User: The target is a chagasin domain-containing protein of the I42 proteinase inhibitor family, from Chloroflexota: MPGSVWRITSPKANETLDGVLPIVGTADFRPEDVQFYKFELGMPRADNPNEFDWVTLGETRNTPVINGQMEWLYANGLPPGTYILRLILVQWDGNYVGQPYEVAFTIAR

The starting binder is a nanobody: QVQLVESGGGSVQAGGSLRLSCAASGKLSDSQTVGWFRQAPGKEREGVAALPVRDGSPYYADSVKGRFTVSLDNAKNTVYLQMNSLKPEDTALYYCAAIRLVRDESGRYYWLFYWGQGTQVTVSA

Predicted structure:
């Protein structure tokens, strides 16, 4: 959708994470174009760590955010591995706006 | 199954204090996070405070940092939220939560939130 902006500013790509932390960034859209945004976490598969099982993180949100906190990431509950966090804007017809914004991160221990 | 029961809500004037309690019926695992969320009328539910059960640092929403303190008494399986310097914008239904990543029988992961029923906090000007 023209005029929609979505990105994750924190966590940064390839950061090592722990604890509970905010997902910071932008989900700026017109409510008539975008029904909600959501986060998904790509969980590495044990049998093939290059494949991911996608899991909804938190609740769907419909209030636009510019350079602010959007959701909490509970990194303390994650096993060691490399994960992908993605931000998705969902239109009223159920289709995605463009491509999800993705960032990879690591849990060391 | 963990059941959570909140208590300690009520009405208070701005500047006042309240302490919320959340009794858990079952053992909280070291991989869980416990915390408090709130929802004001017409607004989305938002995180207030979170505390990893194992050896974690608490995390607070910016709007409550310095005023609210979350803690866990492992012996009593009880999570607390001490709320000081309360403001009218803190008025909301407060929920206790326990958050765990689980894997179902088919091998799919999901985030499991155990929610209490909520306790009302009302702060008058």
């Amino acid at each position: 959708m023209p005029g929609s902006v979505w990105r994750i500013t924190s966590p940064k790509a390839n950061e090592t994470l722990d604890g509970v932390l905010p997902i910071v960034g932008t989900a700026d859209f017109r409510p008539e174009d975008v029904q909600f945004y959501k986060f998904e976490l790509g969980m590495p598969r044990a049998d093939n760590p290059n494949e991911f099982d996608w899991v909804t993180l938190g609740e769907t949100r419909n209030t636009p955010v510019i350079n602010g906190q959007m959701e909490w990431l509970y990194a303390n509950g994650l096993p060691p591995g490399t994960y992908i966090l993605r931000l998705i804007l969902v239109q009223w017809d159920g289709n995605y706006v463009g491509q999800p914004y993705e960032v990879a991160f690591t849990i060391a221990r | 199954q963990v059941q959570l029961v909140e208590s300690g809500g009520g009405s208070v004037q701005a500047g006042g204090s309240l302490r919320l309690s959340c009794a858990a019926s079952g053992k909280l695992s070291d991989s869980q996070t416990v915390g408090w969320f709130r929802q004001a009328p017409g607004k989305e539910r938002e995180g207030v405070a979170a505390l990893p059960v194992r050896d974690g640092s608490p995390y607070y929403a910016d709007s409550v940092k310095g005023r609210f303190t979350v803690s866990l008494d492992n012996a009593k399986n009880t999570v607390y939220l001490q709320m000081n310097s309360l403001k009218p914008e803190d008025t909301a239904l407060y929920y206790c939560a326990a958050i765990r990543l689980v894997r179902d029988e088919s091998g799919r992961y999901y985030w499991l939130f155990y929610w209490g029923q909520g306790t009302q906090v009302t702060v008058s000007a």

Where does it sit?

Model: Its CDR loops cover a largely hydrophobic target surface that includes V20, M43, L57, W72, Y74 and L78, while its framework meets the target's loop around E59 and R61. Numbering is sequential along each chain, with no antibody scheme. All structures and binding effects here are computed, not measured.

User: Binder S31 in CDR1 grazes target N76 and G77, and I99 in CDR3 rests on target Y74. Where does S31F/I99P land relative to the start?

Model: Below it in predicted binding. F31 finds no lasting contact, P99 still meets Y74, and binder Y59 loses its hydrogen bond to target Q69. Proline may strain CDR3, but either change could be responsible.

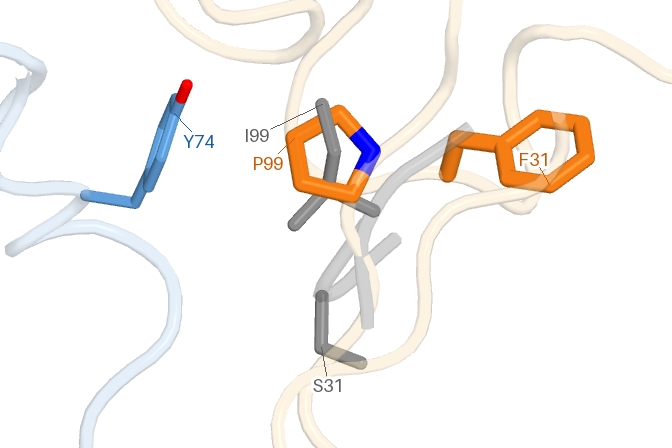
S31F/I99P and target Y74, with old side chains in gray, new ones in orange and target residues in blue. Each close-up shows one of several predicted models, with close polar atoms joined by dashes; the text follows the consensus of the predictions, so the two can differ.

User: Binder T33 in CDR1 touches target Y74 and hydrogen-bonds to N76, while A50 in CDR2 lies against target V20 and W72. Would dropping T33V/A50D mean missing a better binder?

Model: No, predicted binding falls sharply, and the variant has no reliable placement on the target. Burying a charged aspartate against hydrophobic residues is a plausible cause, though valine may contribute.

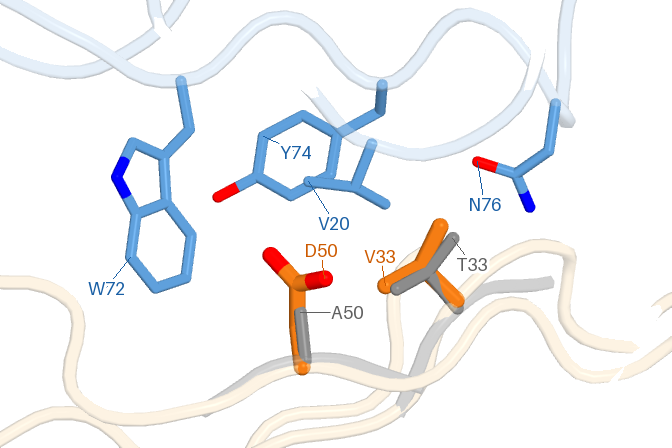
T33V/A50D laid onto the earlier design's pose, with target V20, W72, Y74 and N76.

User: In CDR3, L101 contacts target M43 and L78, while R103 has no regular partner. Does L101F/R103L bind more tightly than the start?

Model: No, it is predicted to bind about as tightly. F101 also reaches target P79, and L103 stays off the target. The ring seems to fit, but the pair brings no clear gain, so the start stays.

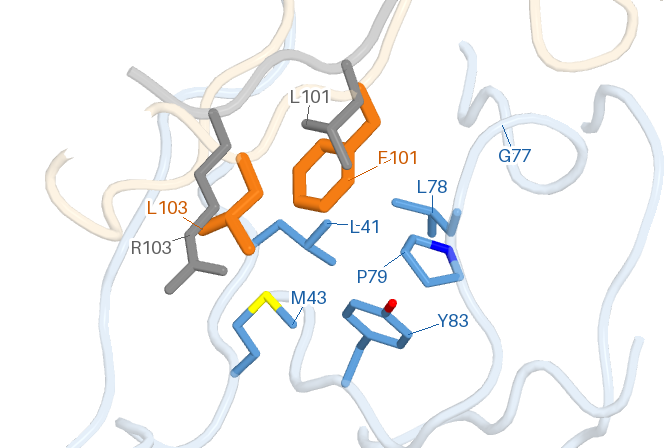
L101F/R103L with target M43, L78, P79 and their neighbors.

User: Binder Y109, also in CDR3, shares target M43 with L101. Where does L101N/Y109G land?

Model: Below the start in the predictions. N101 only brushes target M43 and L78, and G109 hardly reaches M43 and V55. Small or polar replacements probably leave this hydrophobic patch poorly covered.

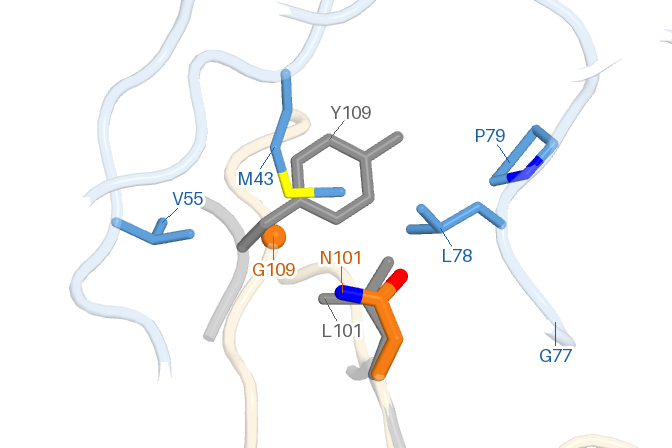
L101N/Y109G with target M43, V55, G77, L78 and P79.

User: Binder Y109 touches target M43, and W111 lies against target L57, Y74 and L78. I'm tempted to drop Y109W/W111F. Would I miss a better binder?

Model: Yes, keep it: it is predicted to bind better and becomes the best design so far. W109 stays on target M43, while F111 contacts L41, V55 and L57. The smaller ring may settle more snugly among those aliphatic side chains, though neither change can be credited alone. Binder Y59 loses its hydrogen bond to target Q69, so that bond looks dispensable.

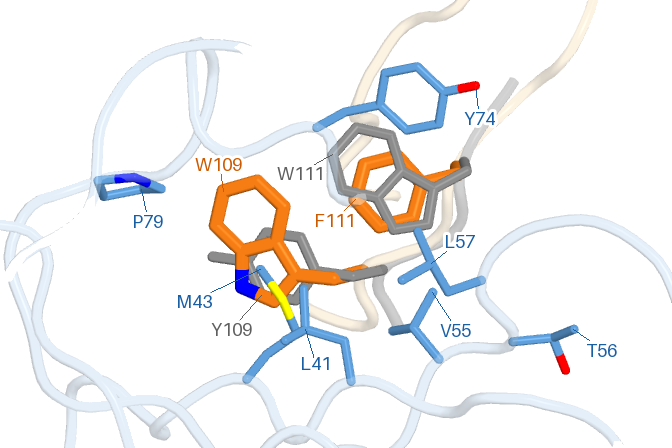
Y109W/W111F with target L41, M43, V55, L57 and Y74.

User: Binder A50 sits against target V20 and W72. Does adding A50G give tighter binding?

Model: Yes, tighter in the model, so A50G is carried forward along with Y109W/W111F. G50 itself has no persistent target contact. Framework E44 gains a hydrogen bond to the backbone of target T63, while binder Y59 leaves target P22 and binder L101 loosens from target M43. Removing the methyl may let the surfaces settle differently, and a need for room here would also fit the aspartate result.

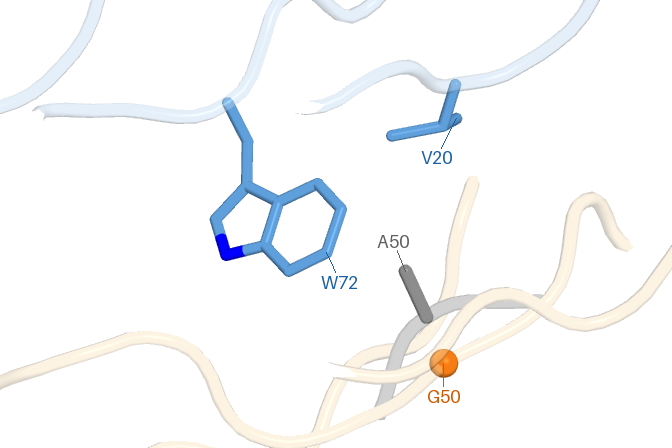
A50G with target V20 and W72.

User: Binder S31 now just skims target N76. Where does S31R land relative to the best design so far?

Model: On par in predicted binding, so it is not kept. R31 hydrogen-bonds to the backbone of target G77, but a bond at the rim probably gains little over bonding to water.

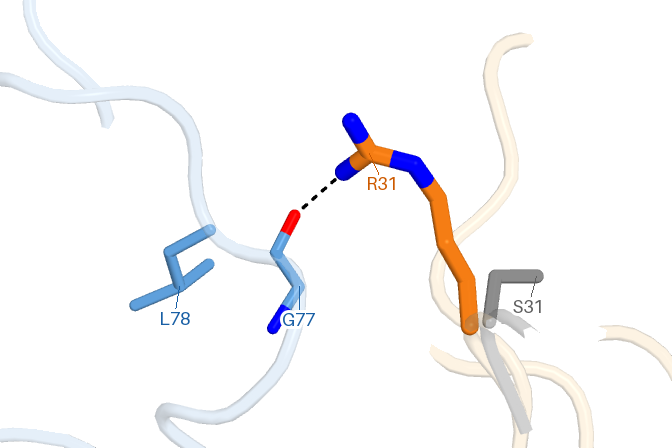
S31R with target G77 and L78.

User: Binder I99 rests on target Y74, and binder W109 on target M43. Would skipping I99Y/W109M cost me a better binder?

Model: No, predicted binding is far weaker, with no trustworthy arrangement of the complex. Tyrosine may crowd Y74, or methionine may cover M43 less well than a broad ring. The two effects cannot be separated.

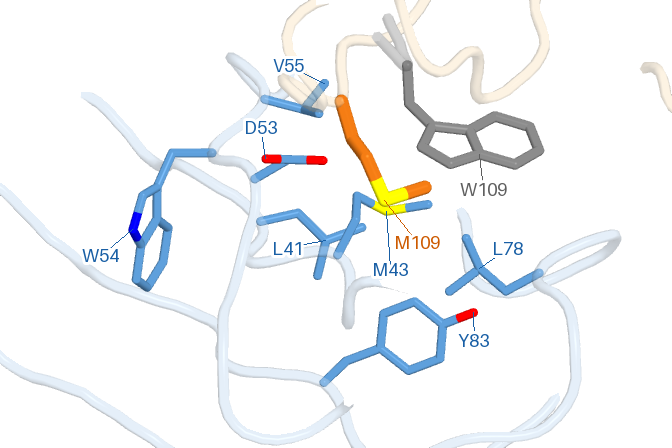
W109M laid onto the earlier design's pose, with target L41, M43, V55 and L78.

User: Binder T33 contacts target Y74 and hydrogen-bonds to N76, and Y59 in CDR2 covers target V20 and W72. Does T33A/Y59Q bind more tightly than the best design so far?

Model: No, less tightly by prediction. A33 keeps Y74 but lacks the hydrogen bond, and Q59 still meets V20 and W72. The backbone of binder Q32 bonds to target N76 instead. Both side chains shrink, so thinner packing may be the cost.

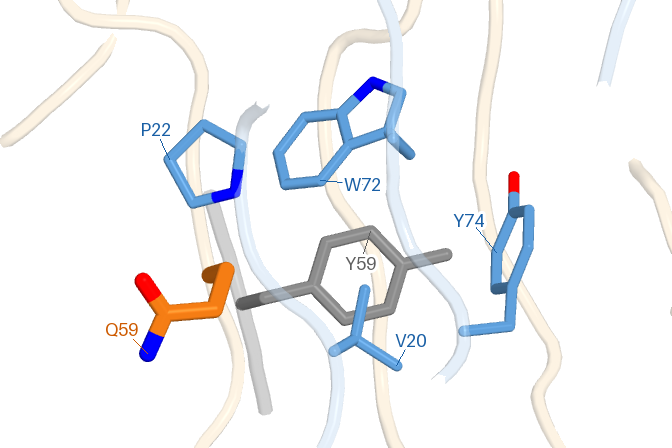
Y59Q with target V20, P22, W72 and Y74.

User: Take the same binder residues, T33 by target Y74 and N76, and Y59 by target V20 and W72. Where does T33L/Y59A land?

Model: Far below the best design so far in predicted binding. L33 touches target V20 and Y74 without bonding to N76, and A59 remains against V20 and W72. Leucine may be too bulky for its slot, or alanine too small to replace a ring.

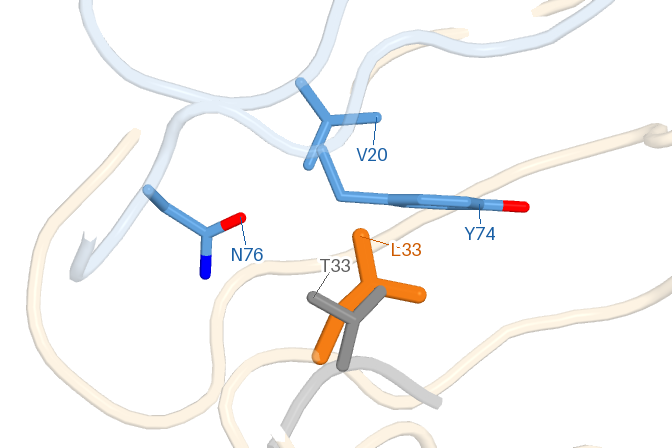
T33L with target V20, Y74 and N76.

User: What about T33P alone, replacing that threonine beside target Y74 and N76? Would dropping it mean missing a better binder?

Model: No, modelled binding declines steeply. P33 loses hold of the target, binder V34 takes over at target Y74, and the bond from binder E44 to target T63 disappears. Proline probably reshapes the end of CDR1. This loss belongs to position 33 alone, and together with the paired changes it suggests that threonine's size and shape suit the spot.

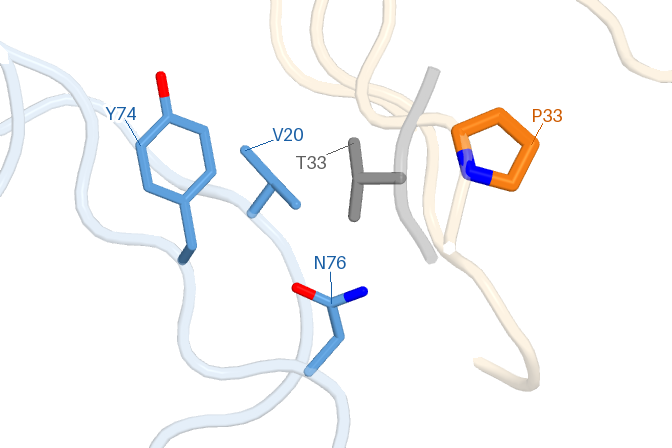
T33P with target V20, Y74 and N76.

User: Binder Y59 lies on target V20 and W72, and I99 on target Y74. Does Y59I/I99M bind more tightly?

Model: No, computed binding is about the same, and neither change is kept. I59 adds target L21 and P22, and M99 stays on Y74. Binder T33 gains target V20 but loses its bond to N76, which the backbones of binder D30 and Q32 now engage. So threonine's hydrogen bond seems replaceable, and position 59 need not be aromatic.

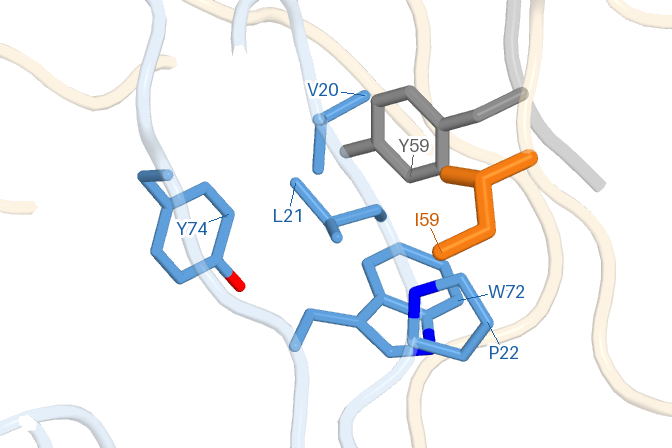
Y59I with target V20, L21, P22, W72 and Y74.

User: F113 in CDR3 also leans on target Y74. Where does F113Y land?

Model: Level with the best design so far in the predictions, so phenylalanine stays. Y113 makes only glancing contact with target G58 and Y74, suggesting an edge position where a hydroxyl has little to offer.

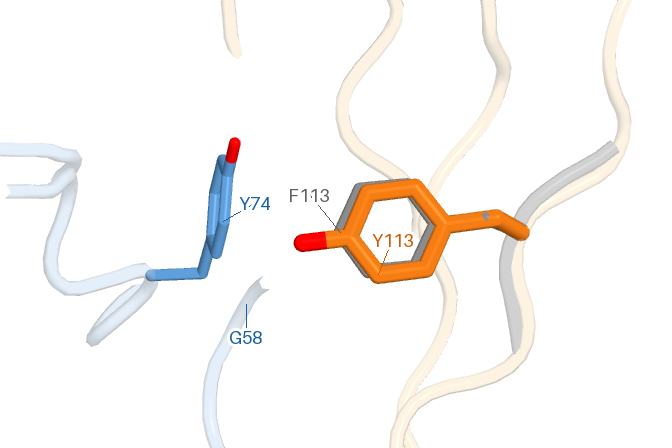
F113Y with target G58 and Y74.

User: Y110 in CDR3 only grazes target V55. If I leave out Y110A, do I miss a better binder?

Model: No, it is predicted to bind about the same and is not carried forward. A110 grazes V55 too, so the ring apparently adds little to the interface.

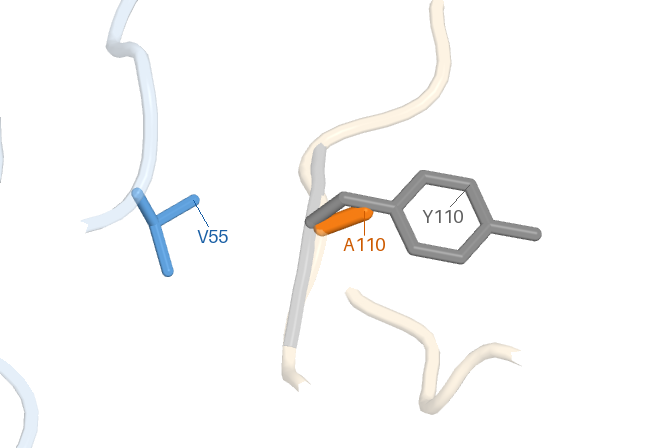
Y110A with target V55.

User: Binder Y59 covers target V20 and W72, and Y110 skims target V55. Does Y59W/Y110I bind more tightly?

Model: No, it is expected to bind far less tightly. Both new residues keep the same partners, and binder E44 loses its bond to target T63. Those contacts hardly explain so large a loss. Since position 110 tolerates alanine, the bulky W59 is a suspect, but branched I110 could also disturb CDR3.

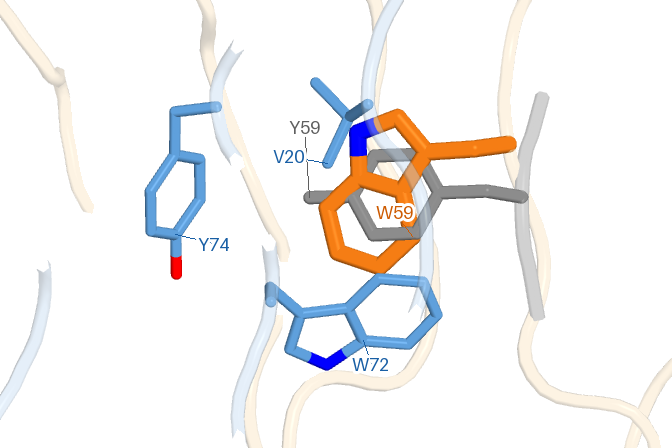
Y59W with target V20, W72 and Y74.

User: Binder Y59 rests on target V20 and W72, while L101 now lightly touches target M43, G77 and L78. Where does Y59R/L101F land?

Model: Above the best design so far in predicted binding, and both changes are kept. R59 lies against V20 and W72, where arginine's long chain and flat charged tip could suit an aromatic neighbor. F101 contacts target M43, L78 and P79, perhaps restoring packing that loosened with A50G. Binder T33 again trades its bond to target N76 for contact with V20, as the binder's D30 and Q32 backbones bond to N76. L101F brought no gain when paired with R103L in the starting design, so the benefit may come from arginine, the new background or both.

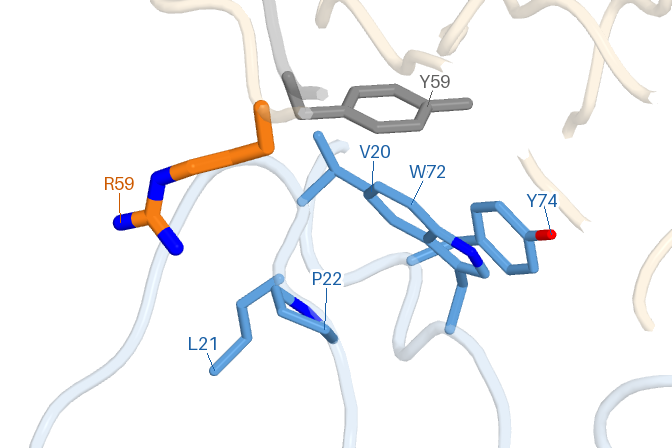
Y59R with target V20, L21, P22, W72 and Y74.

User: Which design is best overall?

Model: The one carrying A50G/Y59R/L101F/Y109W/W111F, which has a confidently modelled interface and is predicted to bind far better than the start: QVQLVESGGGSVQAGGSLRLSCAASGKLSDSQTVGWFRQAPGKEREGVAGLPVRDGSPRYADSVKGRFTVSLDNAKNTVYLQMNSLKPEDTALYYCAAIRFVRDESGRWYFLFYWGQGTQVTVSA

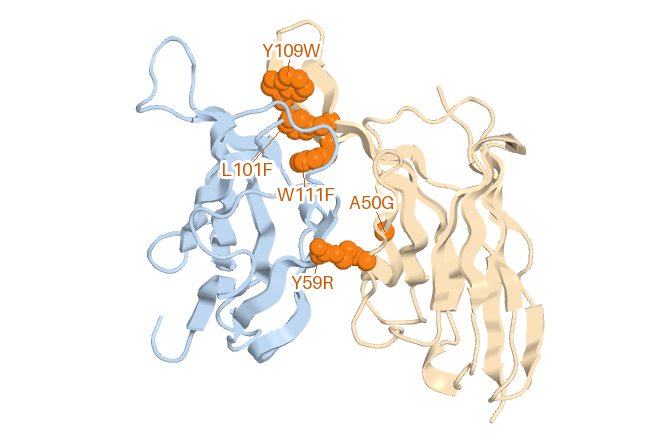
The final complex, with the target in pale blue, the binder in pale orange and side chains that differ from the start as orange spheres.

User: What does this target want from a binder?

Model: The predictions favor broad hydrophobic cover from CDR3: F101 and W109 over target M43 and P79, and F111 against target L41, V55, L57, Y74 and L78. Target Y74 is also flanked by binder T33, I99 and F113. Threonine is favored at 33, and an unstrained, medium-sized hydrophobic residue at 99. Near target V20 and W72, the predictions favor glycine at binder position 50 and arginine at 59, though support for arginine comes only from a paired change.

Polar contacts complete the modelled interface. The CDR1 backbone bonds to target N76, framework R45 forms a salt bridge with target E59, and framework E44 engages target R61 to T63. The changes tried alone at binder positions 31, 110 and 113 make little predicted difference.

The clearest thing to avoid is proline at binder position 33. Paired changes also argue against charge at 50, proline or tyrosine at 99, alanine or tryptophan at 59, and small side chains at 101 and 109.